# Reshaping an antibody interface against HigA

One aspartate, a helical turn away from a pair of arginines, stood out in this site on the killer suppression protein HigA from Burkholderiales. The starting antibody Fv met it with both a salt bridge and a backbone hydrogen bond.

Target sequence: MGLEVAFRSKELRSTCESPAKAKRELGEGAAAALRRYLADLEAAETVAELVEMGLDFENCGSKVGLIRFGLSEGRHLYCEVNHQHVPMSGEAVDWSKVSRLKVIHIGGDL

Starting Fv: VH: EVTLKESGPALVKPTQTLTLTCTFSGFPSKFFSDILGWIRQPPGKALEWLANIFGDDYKYYNPSLKNRLTISKDTSKNQVVLTMTNMDPVDTATYYCARRYLMRIDVWGQGTMVTVSS VL: DIQMTQSPSSLSASVGDRVTITCLASEDIGKNLAWYQQKPGKAPKLLIYAASKLESGVPSRFSGSGSGTDYTLTISSLQPEDFATYYCQQHKSIQLTFGGGTKVEIK

Backbone model:
Amino acid sequence: MGLEVAFRSKELRSTCESPAKAKRELGEGAAAALRRYLADLEAAETVAELVEMGLDFENCGSKVGLIRFGLSEGRHLYCEVNHQHVPMSGEAVDWSKVSRLKVIHIGGDL
Amino acid sequence: EVTLKESGPALVKPTQTLTLTCTFSGFPSKFFSDILGWIRQPPGKALEWLANIFGDDYKYYNPSLKNRLTISKDTSKNQVVLTMTNMDPVDTATYYCARRYLMRIDVWGQGTMVTVSS
Amino acid sequence: DIQMTQSPSSLSASVGDRVTITCLASEDIGKNLAWYQQKPGKAPKLLIYAASKLESGVPSRFSGSGSGTDYTLTISSLQPEDFATYYCQQHKSIQLTFGGGTKVEIK
């Protein structure tokens, strides 16, 4: 069982699961990037596995465990850690124990 | 163990349509995380990407060849098919099937040589 | 599309030499770069992904570096089995592109 990706809303799920909707809303470049991220997230066991392989993301300082992946032209895929308690190692998220994410926003800056 | 094997005609005449089949095996039952595609290499020349097909069946093509290429996937037969129309001697190459998984192209087929000549 | 310019196109070196191959992208590719080794009659073999990450089973004499547009593959001590053609490939774009290749010949 790979890393689990949930969605804050049916609209976000639809954007992620419909290539035509994603292309219409985000443009071809961002939609293609979104598909690559989702494919990799589904394949991995934990976020740490992807980090070890070179996946790059930004921590969003507004919330512990809120991260974003660059799509194109200022657009991002925003995800939050989707565990009951955010796994921590000291003051940092323990990505080796993160196996659940929730998509909360796709688009411009929050 | 994940494997890919190309099959199709080894000799094609100019203007004919090439059809190549890639049979894949050893994939988990979940196919959404696998991106399959085709890459060719003319003798003594560099590799050229042709097309990809995503787990949700969305397709991307090399823009310079877009009007000549069709890629499709039949998961019930474990096959990816490439069709390339109006073949020309310059299309003579080894054609590879490949898989992208976990951020990288990690599996290549052995390749099949396609010769286009009269 | 993103053009990859690879240099040199060929080189000759002796066993034990340090070999450096460069790859320039026409735009920032954010370390979305792979290196492949190809021996005659064989499919390409992945050596390095994400610019610097060594694929499992690849000898540690191979290393990759770079960022932005400039990337380098280094073989720290060339071995006889390393004569091959090497290709860089970007995957920042869905439209994958490869460098022109570098043929490494043993003197």

All structures and effects described here were computed, and no binding was measured. HC and LC mark the antibody's heavy and light chains, and residues without a chain label belong to HigA. Numbering is sequential along each chain. Each candidate was built on the best design so far, called the template, and compared with it.

## HC M103R + LC I94L

This pair gave a looser predicted binder than the template. HC Met103 had rested against Asp40, Met53, Gly54 and Leu55, with its backbone hydrogen-bonded to Asp40. Arginine kept only Asp40 of these partners, forming a salt bridge while approaching the like-charged Arg36, and HC Arg100 lost its own bridge to Asp40. LC residue 94 still touched Ala32, so the HC change seemed the likelier cause.

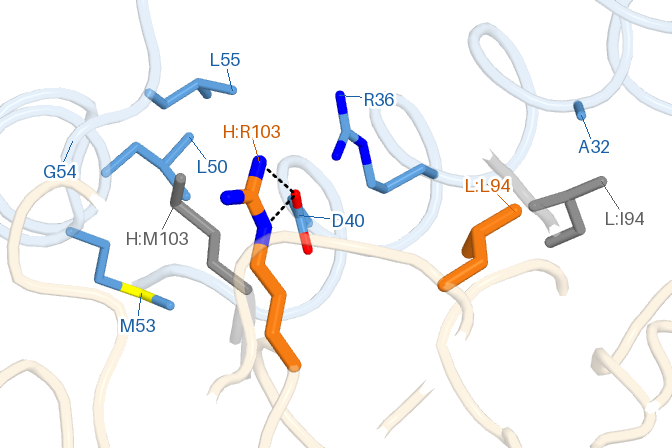
HC M103R + LC I94L near Ala32, Arg36 and Asp40, with old side chains gray, new ones orange and target residues blue. Here and below, any dashes link polar atoms that lie close in one sampled model; the discussion ignores those that don't recur across predictions.

## HC F32G + HC L102M + LC I94F

The prediction for these changes was a large loss. HC Phe32 had contacted Glu42, HC Leu102 had covered Ala43, Ala44 and Met53, and LC Ile94 had met Ala32. The candidate could not be placed reliably on HigA, leaving no new contacts to interpret.

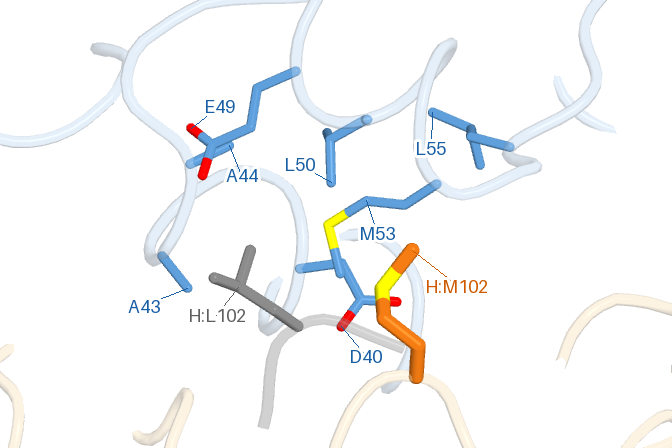
HC L102M overlaid on the template's pose, near Ala43, Ala44 and Met53.

## HC L102A + LC K53R

Applied to the template, these changes yielded weaker modelled binding. Alanine only grazed the surface that HC Leu102 had covered, while LC Arg53 kept Glu52 but let go of Met53. Thinner hydrophobic packing around Met53 plausibly explained the decline.

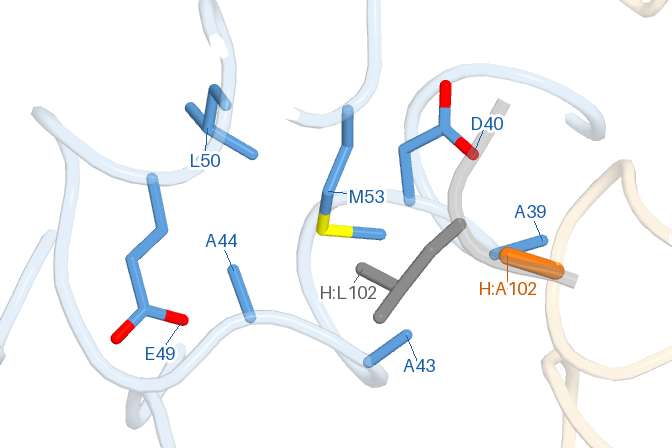
HC L102A beside Ala43, Ala44 and Met53.

## HC K30T + HC Y58M + HC L102P

With these introduced, expected binding fell sharply. The original residues had touched Glu42, Pro19 and the patch around Ala43, respectively, and no dependable complex emerged without them. Proline restricts the backbone and may have distorted HC CDR3, though its effect was not isolated.

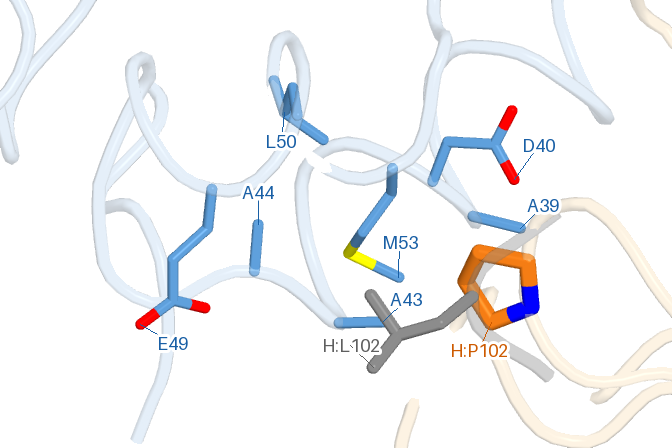
HC L102P beside Asp40, Ala43 and Met53.

## HC L102V + LC A50V + LC S93R

This trio produced a much looser predicted binder. The shorter HC Val102 no longer reached Ala44, and neighboring HC Met103 lost its backbone hydrogen bond to Asp40. LC Val50 settled against Met53, while LC Arg93 found no lasting partner. Disturbing HC CDR3 apparently outweighed even a new salt bridge between LC Lys53 and Glu52.

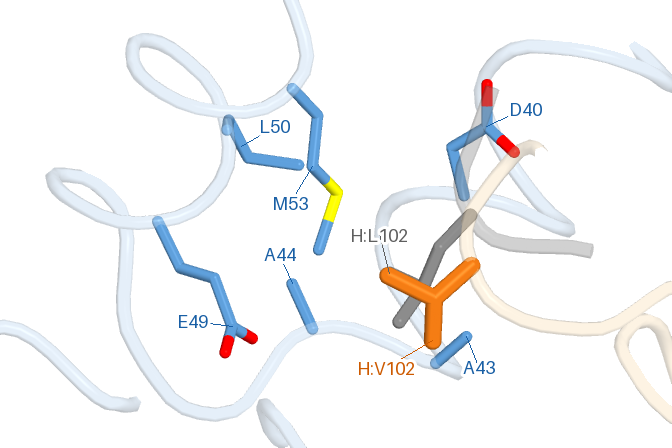
HC L102V near Ala43, Ala44 and Met53.

## HC F32I + HC R100D

The computed verdict on this pair was essentially no difference, so the template stayed. HC Arg100 had bridged to Asp40 while lying close to Arg36, whereas aspartate paired with Arg36 itself. HC Ile32 added contacts with Arg35, Leu38 and Ala39 and a backbone hydrogen bond to Glu42. However, HC Met103 lost its hold on Asp40, perhaps cancelling those gains.

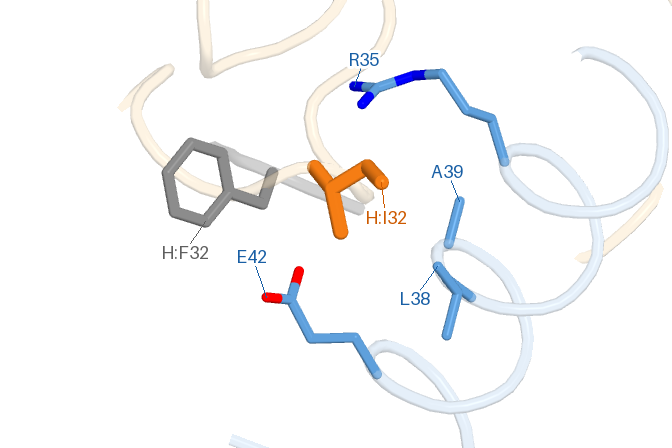
HC F32I beside Arg35, Leu38, Ala39 and Glu42.

## HC F32I + HC M103R

Together, these changes yielded far weaker predicted binding. HC Ile32 made the same contacts as in the previous candidate. HC Arg103 gave up Met53 and Gly54 and pressed against the positive Arg36, and neither it nor HC Arg100 bridged to Asp40. That suggested poorly compensated positive charge.

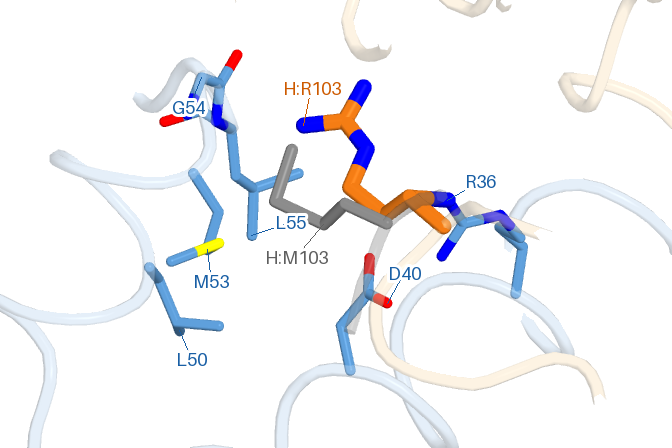
HC M103R among Arg36, Asp40, Met53 and Leu55.

## HC K30R + HC S33Y + HC D56F

Once these were introduced, modelled binding dropped steeply, and the complex became uncertain. Phenylalanine could not reproduce HC Asp56's salt bridge to Arg35, and tyrosine may have been too bulky where HC Ser33 had met Glu42 and Ala43. The role of HC K30R, also beside Glu42, was unresolved.

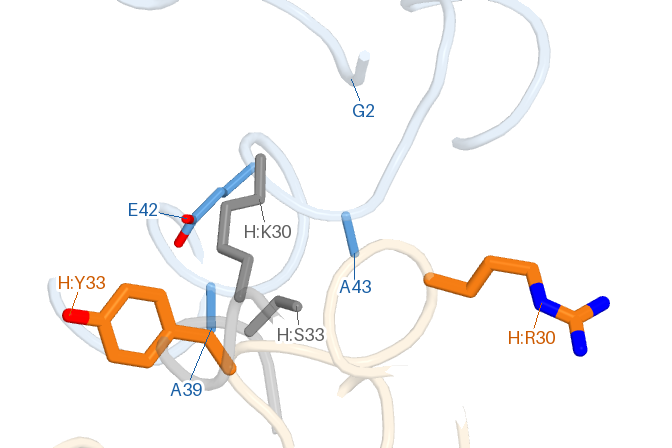
HC S33Y + HC K30R overlaid on the template's pose, near Glu42 and Ala43.

## HC F32G + HC Y101K

This candidate was predicted to bind much more loosely. The aromatic rings had leaned on Glu42 and Ala43, which their replacements hardly reached. HC Met103 also lost Asp40. New contacts from HC Phe31 to Leu38 and Glu42 seemed insufficient compensation.

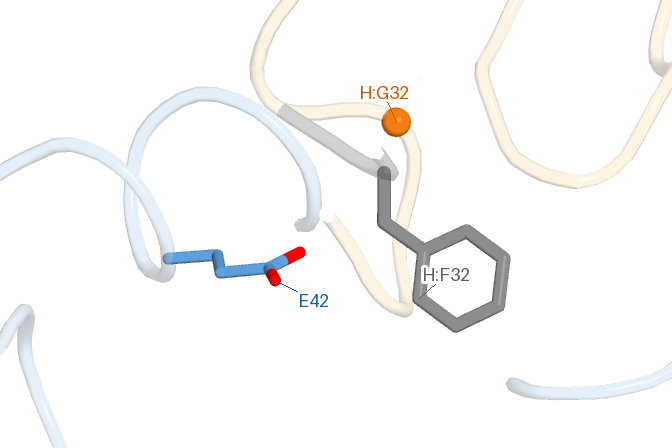
HC F32G beside Glu42.

## HC F32N + HC F54Q

The prediction here was a heavy loss, with no trustworthy placement on HigA. HC Phe32 had lain against Glu42, and HC Phe54 against Arg35 and Arg36. Rings can cover the carbon-rich stems of charged side chains, a job the smaller polar amides may have done poorly.

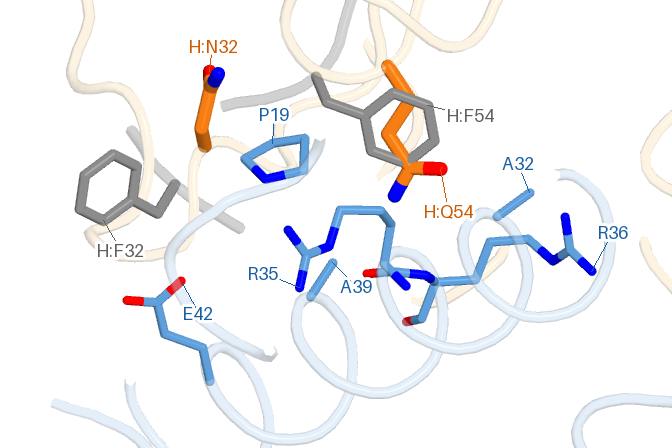
HC F54Q + HC F32N near Arg35, Arg36 and Glu42.

## HC D56W + LC A50T

These changes yielded far looser expected binding and no reliable structure of the complex. LC Ala50 had only brushed Met53 and Gly54, whereas HC Asp56 had touched Pro19 and paired with Arg35. Removing that salt bridge was again a plausible but unproven cause.

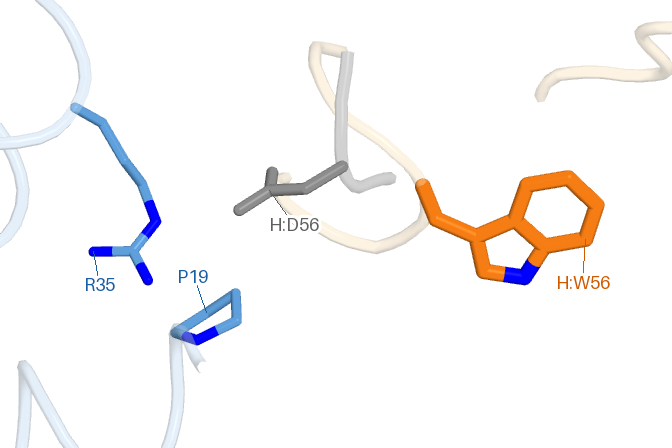
HC D56W overlaid on the template's pose, beside Pro19 and Arg35.

## LC N32L + LC H91N + LC I94L

With these in place, predicted binding tightened, and the candidate became the template. LC Leu94 extended beyond Ala32 to Arg35 and Arg36. LC Leu32 lightly touched Arg36 and Met53, where asparagine had lacked a consistent partner, and LC residue 91 still just grazed Arg36. Broader nonpolar packing may have helped, but LC I94L had reached only Ala32 in the first candidate, so its contribution probably depended on the accompanying changes.

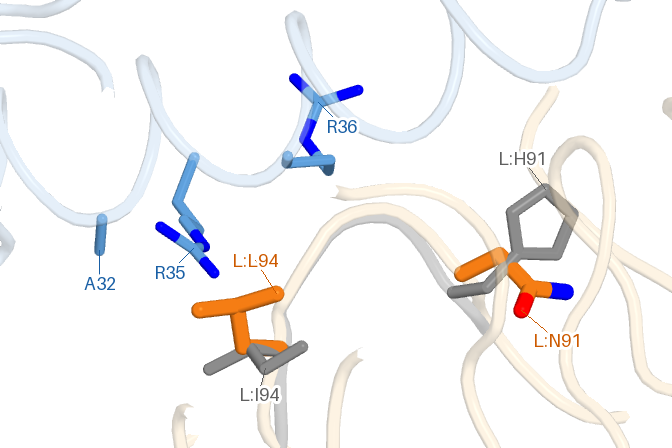
LC I94L + LC H91N near Ala32, Arg35 and Arg36, with the old binder overlaid on the new pose.

## HC K30R + HC F31K + HC M103R

This combination was modelled to bind about as tightly as the new template and was not kept. HC Arg30 added a hydrogen bond to Glu42's backbone, and HC Lys31 replaced ring packing on Glu17 with a salt bridge. HC Arg103 took over HC Arg100's bridge to Asp40, but lost Leu55 and sat close to Arg36. Gains in HC CDR1 may have offset a cost at HC position 103.

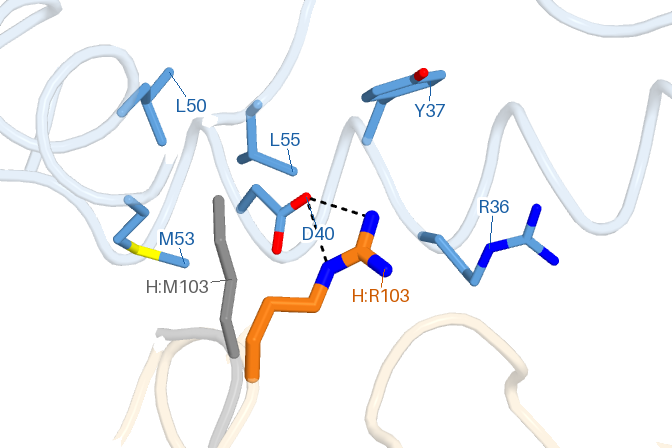
HC M103R near Arg36, Asp40, Met53 and Leu55.

## HC F54D + HC Y58E + LC L94V

The computed result for this trio was a large loss, and its binding geometry was unresolved. All three original residues had touched Arg35, with HC Tyr58 also meeting Pro19 and LC Leu94 meeting Ala32 and Arg36. Acids might look suitable beside arginines, but added charge apparently could not replace this packing.

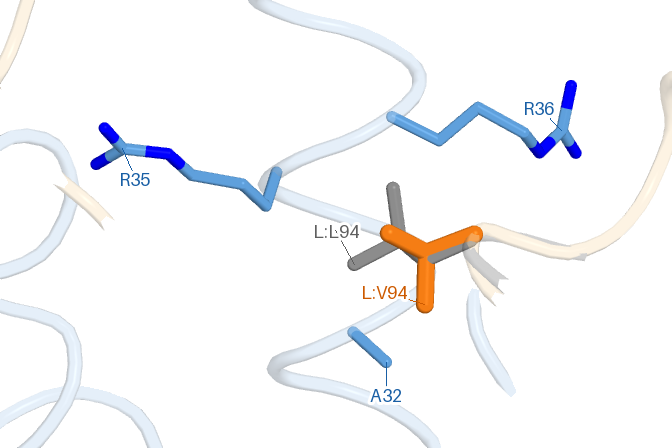
LC L94V overlaid on the template's pose, near Ala32, Arg35 and Arg36.

## HC F31K + HC S33A

Applied to the template, this pair yielded tighter predicted binding and was carried forward. HC Lys31 formed a salt bridge with Glu17, despite nearby Arg13, though its backbone no longer bonded to Glu42. HC Ala33 gave up serine's side-chain hydrogen bond to Glu42 and its Ala39 contact, but kept the backbone bond and packing on Glu42 and Ala43. The new charge pair offered a plausible explanation, although neither change was tested alone.

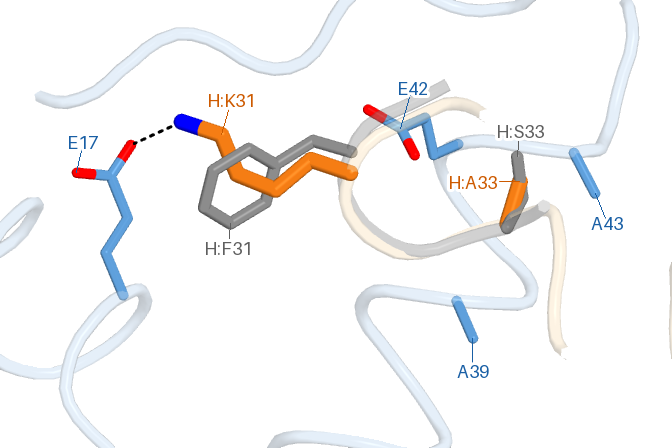
HC S33A + HC F31K near Glu17, Glu42 and Ala43.

## The resulting design

The best design combined HC F31K + HC S33A with LC N32L + LC H91N + LC I94L, and was predicted to bind far better than the starting Fv.

Final Fv: VH: EVTLKESGPALVKPTQTLTLTCTFSGFPSKKFADILGWIRQPPGKALEWLANIFGDDYKYYNPSLKNRLTISKDTSKNQVVLTMTNMDPVDTATYYCARRYLMRIDVWGQGTMVTVSS VL: DIQMTQSPSSLSASVGDRVTITCLASEDIGKLLAWYQQKPGKAPKLLIYAASKLESGVPSRFSGSGSGTDYTLTISSLQPEDFATYYCQQNKSLQLTFGGGTKVEIK

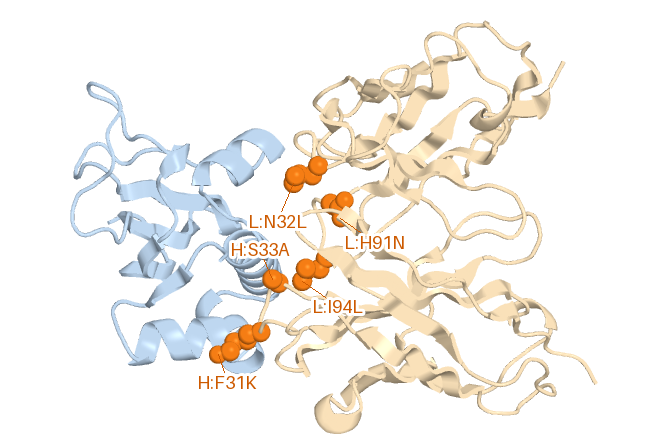
The final complex, with HigA pale blue, the antibody pale orange and side chains that differ from the start as orange spheres.

## What HigA wanted from a binder

The predictions favored hydrophobic side chains in HC CDR3: HC Leu102 over Ala43, Ala44 and Met53, and HC Met103 against Met53 and Leu55 with its backbone bonded to Asp40. Beside them, HC Arg100 paired with Asp40 and HC Tyr101 covered Ala43.

Around Arg35 and Arg36, they favored packing from aromatic HC Phe54 and HC Tyr58 and aliphatic LC Leu94, together with an acid at HC position 56. In HC CDR1, the preferred combination was lysine at 31 facing Glu17, a substantial hydrophobic residue at 32, and a small one at 33 with its backbone bonded to Glu42.

The predictions argued against shrinking HC Leu102, replacing HC Asp56 with a bulky ring, or putting small or polar residues at HC positions 32 and 54. Arginine at HC position 103, close to Arg36, never appeared in an improved candidate. Because every candidate combined changes, these preferences remained inferences about individual positions.